A binder for this site on the PA domain of the Arabidopsis thaliana subtilisin-like protease SBT4.12 faces a mixed chemical problem. Small nonpolar side chains lie among polar groups and flexible lysines, so covering the surface also means displacing water from groups that need partners.

The target sequence is: KYPLVYGKSAASSACDAKTAALCAPACLNKSRVKGKILVCGGPSGYKIAKSVGAIAIIDKSPRPDVAFTHHLPASGLKAKDFKSL

The starting design, a 93-residue helical minibinder, is: SKKREKLLKSPAFKKYIKALNKLIEEDPKLLPIVEKKVEAGGTFDQVAAAIVNRVLSLIDKEKDKDKKRELRKKFDEFNDRVADVQILIDELN

The two are predicted to dock like this:
């Protein structure tokens, strides 16, 4: 129900899409990420989500997981729950 | 300013510098890149972006799997420290 944004689609002007796809926090345009579920191609988590204003992060690393920055429990949802995304 | 002084003395910023220095050990050419961005008045994010752009390029070029893995670990650690500083900057503002 929350909108998704891929890191590569939210690149700041200082970075190309490849670096932003890994969700390096200095490479994300916070206005494009705020209030959305951020999808990252590399290891990412709660701290990066919080720093850029994402409500949650889906990490496409070898251990896919969803980290929420609001009052939703981090362990309540898994990446498999979002496979249709 | 007092906000800038508080940031520079913070544990988060000290850990960021430590993580950056580990990257500079891997690639000494990072140092003049950082110095140039700071001298040009770059924001924290602009300086950090220049660092991660170069380090990712180095990771992509690295052919030794063990060295690539170690460089990637330092890259990931650096990004966590950048996020920590970003959170502190937001709290101070």
């Amino acid at each position: 129900k929350y909108p998704l944004v891929y890191g590569k689609s939210a690149a700041s002007s200082a970075c190309d899409a490849k670096t932003a796809a890994l969700c390096a926090p200095a490479c994300l345009n916070k206005s494009r990420v705020k209030g959305k579920i951020l999808v990252c191609g590399g290891p990412s988590g709660y701290k990066i989500a919080k720093s850029v204003g994402a409500i949650a992060i889906i990490d496409k690393s070898p251990r896919p997981d969803v980290a929420f920055t609001h009052h939703l429990p981090a362990s309540g949802l898994k990446a498999k729950d979002f496979k249709s995304l | 300013s007092k906000k800038r002084e508080k940031l520079l003395k913070s544990p988060a910023f000290k850990k960021y510098i430590k993580a950056l220095n580990k990257l500079i050990e891997e690639d000494p050419k990072l140092l003049p890149i950082v110095e140039k961005k700071v001298e040009a008045g770059g924001t924290f994010d602009q300086v950090a972006a220049a660092i991660v752009n170069r380090v990712l390029s180095l990771i992509d070029k690295e052919k030794d799997k063990d060295k690539k893995r170690e460089l990637r670990k330092k890259f990931d650690e650096f990004n966590d420290r950048v996020a920590d500083v970003q959170i502190l900057i937001d709290e101070l503002n």

All structures and outcomes described here are computed predictions, and none has been confirmed by experiment. The binder meets the target mainly through its helices 4 and 5. Every substitution is in the binder, and each mutant is compared with the parent, meaning the best design up to that point.

The N53Q/F75Y mutant is predicted to be neutral. On helix 4, binder Asn53 lies against target Cys15 and hydrogen-bonds to Thr19 and the Ala14 backbone. The longer glutamine exchanges the Thr19 bond for one to the backbone of target Asp16. On helix 5, Phe75 rests on target Leu22, whereas tyrosine only grazes target Ala24. These changes may be minor or may cancel, and the starting design remains the parent.

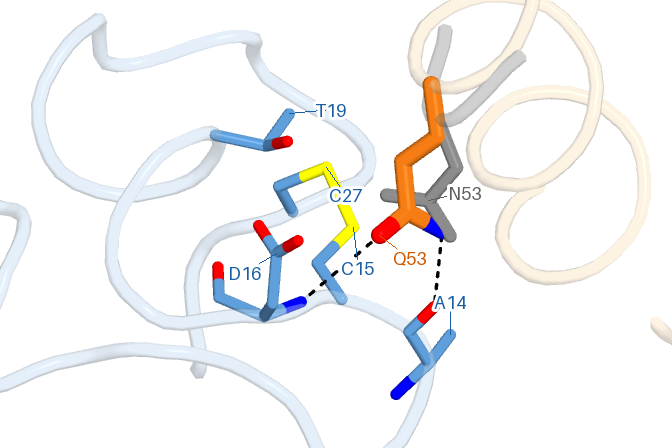
N53Q beside target Ala14, Cys15, Asp16 and Thr19, with the old side chain in gray, the new one in orange and target residues in blue. Here and below, any dashes link polar atoms that lie close in one sampled model; only those that persist from model to model count as bonds in the text.

Combining V52H with L56T is expected to reduce affinity. In the parent, these helix 4 residues form a nonpolar patch, with Val52 against target Thr19 and Ala24, and Leu56 against target Lys18, Thr19 and Leu22. The mutant cannot be placed reliably on the target and is dropped. More polar side chains probably suit this patch poorly, although neither substitution can be blamed separately.

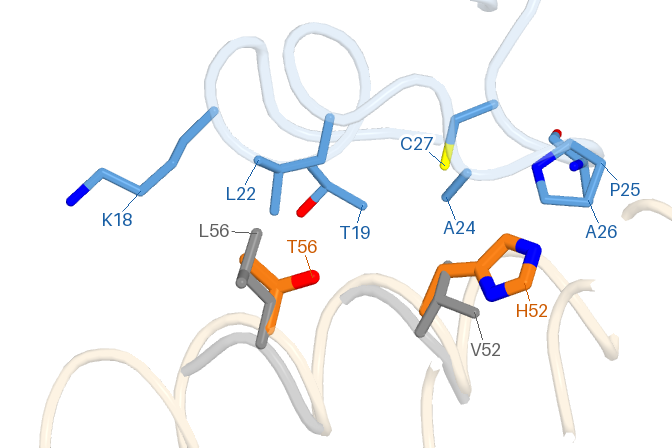
V52H and L56T near target Lys18, Thr19, Leu22 and Ala24, with the parent overlaid on the mutant.

N53M on its own is predicted to be beneficial. Methionine gives up the hydrogen bonds of asparagine and lies against target Cys15 and Thr19. Hydrogen bonds at a protein surface often gain little over those made with water, so a flexible nonpolar chain may contribute more here by covering the target. This mutant becomes the parent.

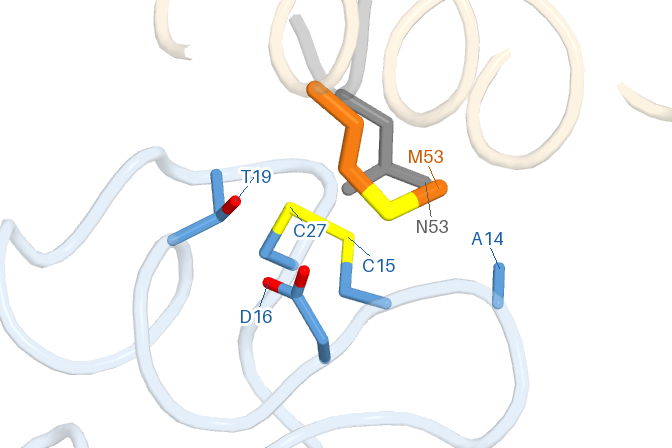
N53M with target Ala14, Cys15, Asp16 and Thr19.

Pairing the reversion M53N with D76Y is expected to leave affinity essentially unchanged. Binder Asn53 again forms hydrogen bonds, now with target Thr19 and the backbone of Ala14 and Asp16. On helix 5, Tyr76 settles against target Pro43, which Asp76 scarcely reaches. A gain from the ring could be offsetting the loss of methionine, and the parent is kept.

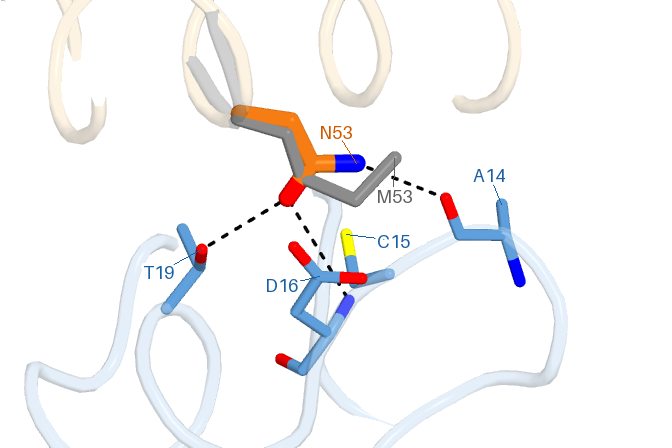
M53N among target Ala14, Cys15, Asp16 and Thr19, with the parent overlaid on the mutant.

The D45Y/A83T mutant is expected to be a much weaker binder. In the parent, Asp45 on helix 4 only brushes target Ala26, while Ala83 on helix 5 sits closely against target Pro25, Lys47 and Ile48. Branched threonine may not fit where alanine does, but the new tyrosine could also be responsible. No dependable model of the complex emerges, and neither substitution is retained.

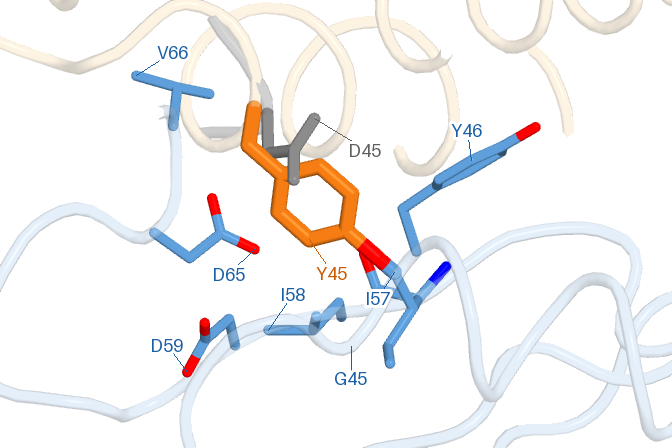
D45Y with target Tyr46, Ile57, Asp59 and Val66, with the parent overlaid on the mutant.

L58V together with D76Y is predicted to be neutral. Binder Tyr76 contacts target Pro43 and Arg63, while position 58 on helix 4 has no persistent contact as either leucine or valine. Elsewhere, binder Met53 and Asp80 reach target Asp16 and Lys47, respectively, but binder Val52 and Leu56 lose target Thr19 and Lys18. The gains and losses may balance, and the parent stays the same.

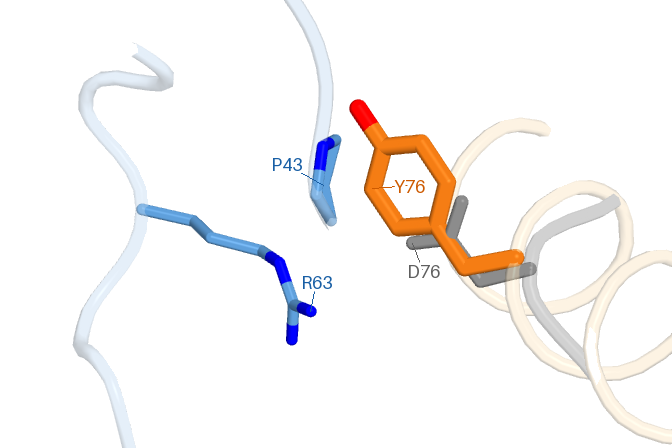
D76Y beside target Pro43 and Arg63.

The single substitution A83M is predicted to be strongly deleterious. It puts a long side chain where a methyl group fits among target Pro25, Lys47 and Ile48, and the placement of the binder becomes uncertain. The likely cause is crowding that holds helix 5 away from the target, which would also fit the earlier mutant containing threonine here. Binder Ala83 is retained.

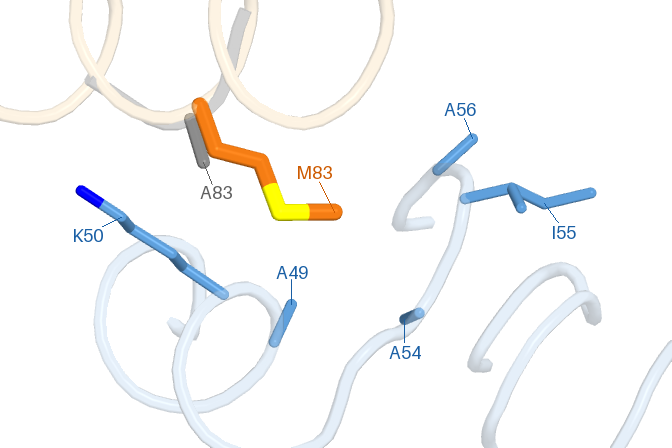
A83M with target Ala49, Lys50, Ala54 and Ile55, with the parent overlaid on the mutant.

Introducing D45E and D76Y is expected to enhance affinity. Binder Glu45 only skims target Ala26 and Lys30, little more than aspartate achieves, whereas Tyr76 again rests on target Pro43. The binder shifts on the target, and its Met53 gains contact with target Asp16. Aromatic rings pair well with proline, making tyrosine the more plausible contributor, although this mutant alone cannot separate the substitutions. Both pass into the new parent.

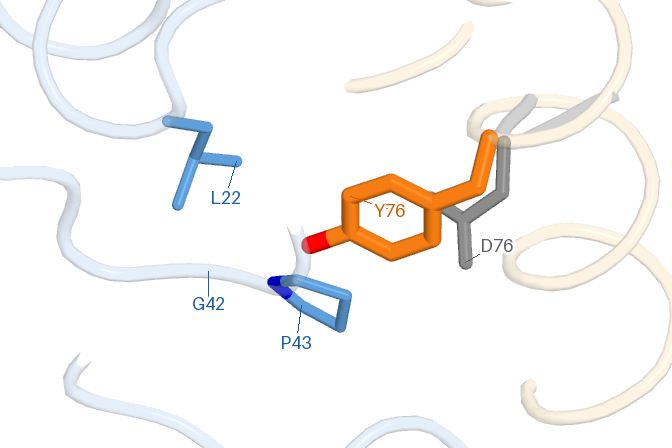
D76Y near target Leu22, Gly42 and Pro43, with the parent overlaid on the mutant.

With the reversion E45D, predicted affinity stays about the same. The shorter acid keeps a glancing contact with target Ala26 but no longer approaches Lys30. As the binder shifts, its Tyr76 adds target Gly42, while its Val52 and Met53 lose target Thr19 and Asp16, respectively. Because undoing D45E has little effect, Tyr76 probably accounts for most of the preceding gain. The parent keeps Glu45.

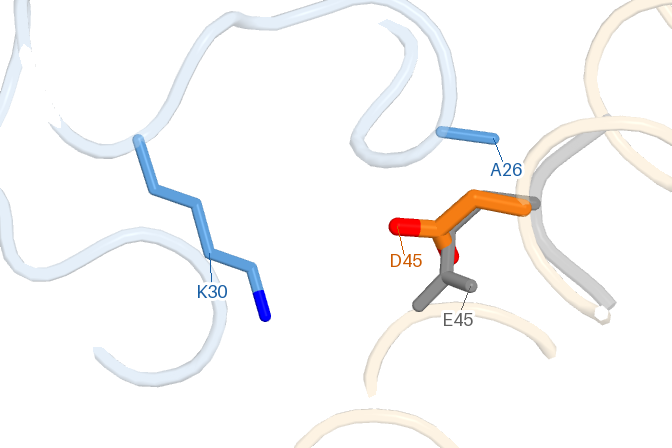
E45D alongside target Ala26 and Lys30.

For L31S combined with T43I, the predicted effect is neutral. Position 31 is on binder helix 3 and position 43 is in a loop, and neither engages the target consistently before or after substitution. The binder moves so that its Lys22, Arg69 and Lys73 meet target Phe82, His70 and Leu72, respectively. These added contacts bring no evident advantage, and the mutant is set aside.

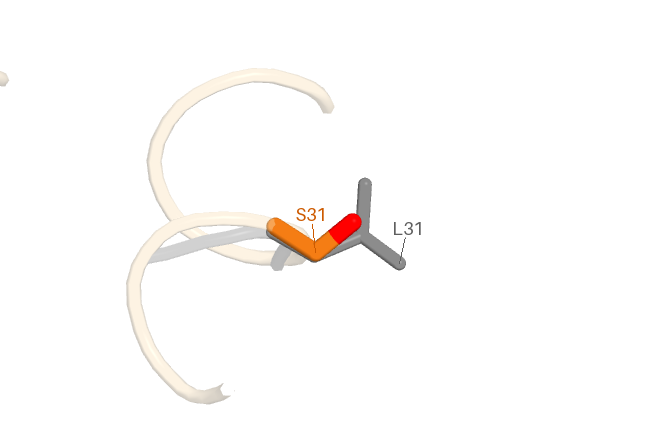
L31S, with the parent overlaid on the mutant and no target residue near enough to be drawn.

The K73R/Q86R mutant, altered twice on helix 5, is expected to be a weaker binder. Binder Gln86 lies against target Pro25 and Ser51, hydrogen-bonding to the proline backbone and to the serine. Arginine keeps the backbone bond but loses Ser51 and brings a positive charge close to target Lys30. Binder Arg73 trades the lysine's contact with target Phe68 for one with Val66, plus hydrogen bonds to Thr69 and the Ala67 backbone. Repulsion at position 86 may outweigh these new bonds, and the parent is unchanged.

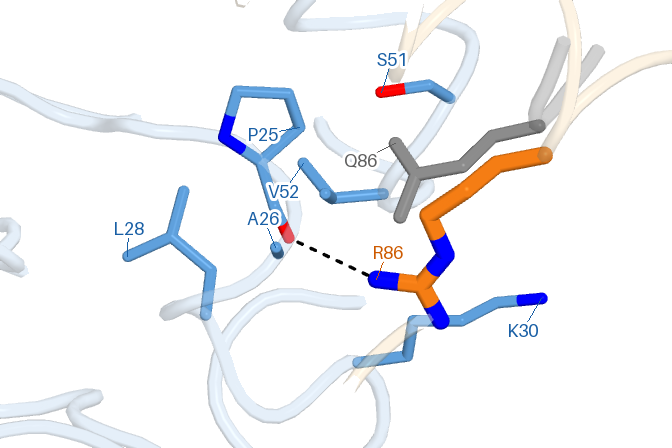
Q86R in the double mutant, with target Pro25, Leu28, Lys30 and Ser51.

Q86R alone is also predicted to be deleterious, so the loss does not require K73R. Binder Arg86 bonds to the backbone of target Pro25 and Leu28 and still touches Ser51, but it lacks the hydrogen bond to that serine and again sits beside target Lys30. Uncharged glutamine appears better matched to polar partners next to a lysine, and it stays in the parent.

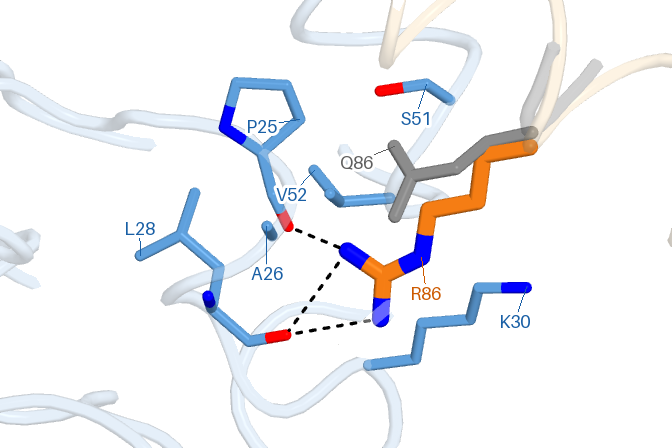
Q86R as a single substitution, with target Pro25, Leu28, Lys30 and Ser51.

Together, K18S and D80W are expected to reduce affinity sharply. The binder's Lys18, on helix 2, has no lasting contact with the target, whereas its Asp80, on helix 5, lies against target Lys47. Tryptophan removes a complementary charge and adds considerable bulk, which is a plausible cause. However, the modelled complex is too uncertain to show this, and an effect of serine on helix 2 cannot be excluded. The mutant is discarded.

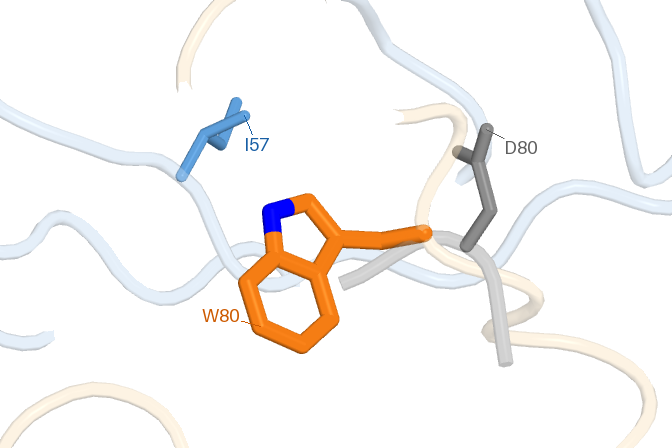
D80W and target Ile57, with the parent overlaid on the mutant.

The E77D/D80E mutant is expected to be a stronger binder. These helix 5 substitutions leave the net charge unchanged, and position 77 makes no sustained target contact in either form. Binder Glu80 keeps the contact of aspartate with target Lys47 and adds a salt bridge to it, accompanied by a shift of the binder. The extra methylene probably brings the carboxylate within reach of the lysine's amino group, although D80E is not tested alone. Both substitutions are kept.

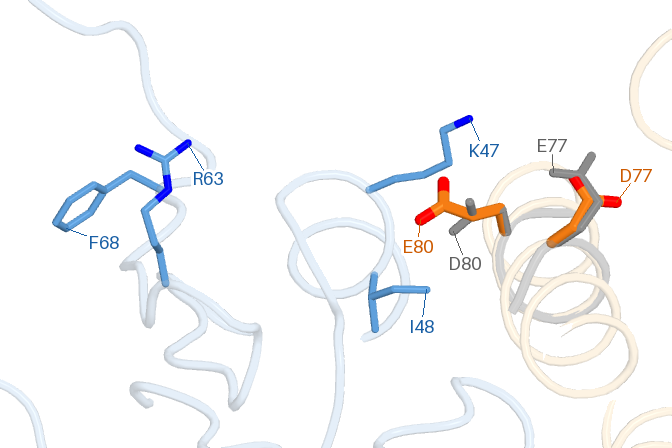
D80E and E77D with target Lys47, Ile48, Arg63 and Phe68.

The best design overall carries D45E, N53M, D76Y, E77D and D80E. It is predicted to be a far stronger binder than the starting design, and its interface is modelled with moderate confidence.

Its sequence is: SKKREKLLKSPAFKKYIKALNKLIEEDPKLLPIVEKKVEAGGTFEQVAAAIVMRVLSLIDKEKDKDKKRELRKKFYDFNERVADVQILIDELN

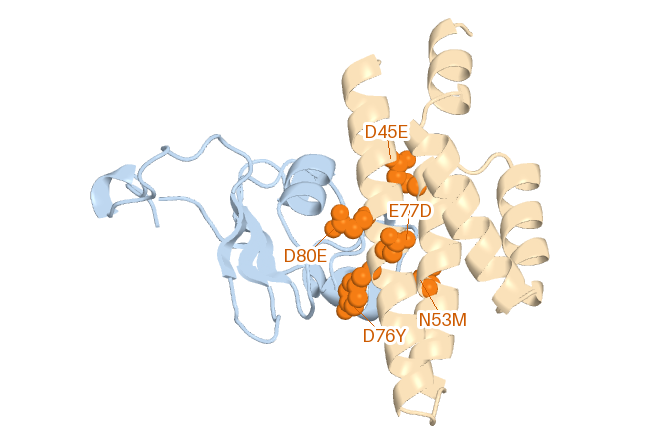
The whole final complex, with the target in pale blue, the binder in pale orange and side chains that differ from the starting design as orange spheres.

Against this target, the predictions favor a nonpolar face flanked by acidic residues. On binder helix 4, this means methionine at position 53 over target Cys15, Asp16 and Thr19, with aliphatic Val52 and Leu56 covering the area around target Thr19 and Leu22. On binder helix 5, it means aromatic rings at positions 75 and 76 against target Leu22 and Pro43, a small alanine at 83 beside target Lys47 and Ile48, and a neutral glutamine at 86 bonding to target Ser51 and the Pro25 backbone. The favored design also pairs binder Asp60 with target Lys18, binder Asp90 with target Lys30, and binder Glu80 and Asp84 with target Lys47, although of these acids only position 80 is varied here.

The predictions most directly disfavor bulk at binder position 83 and arginine at 86. With less certainty, because the evidence comes from double mutants, they also argue against polar replacements at 52 and 56 and a large aromatic residue in place of the acid at 80.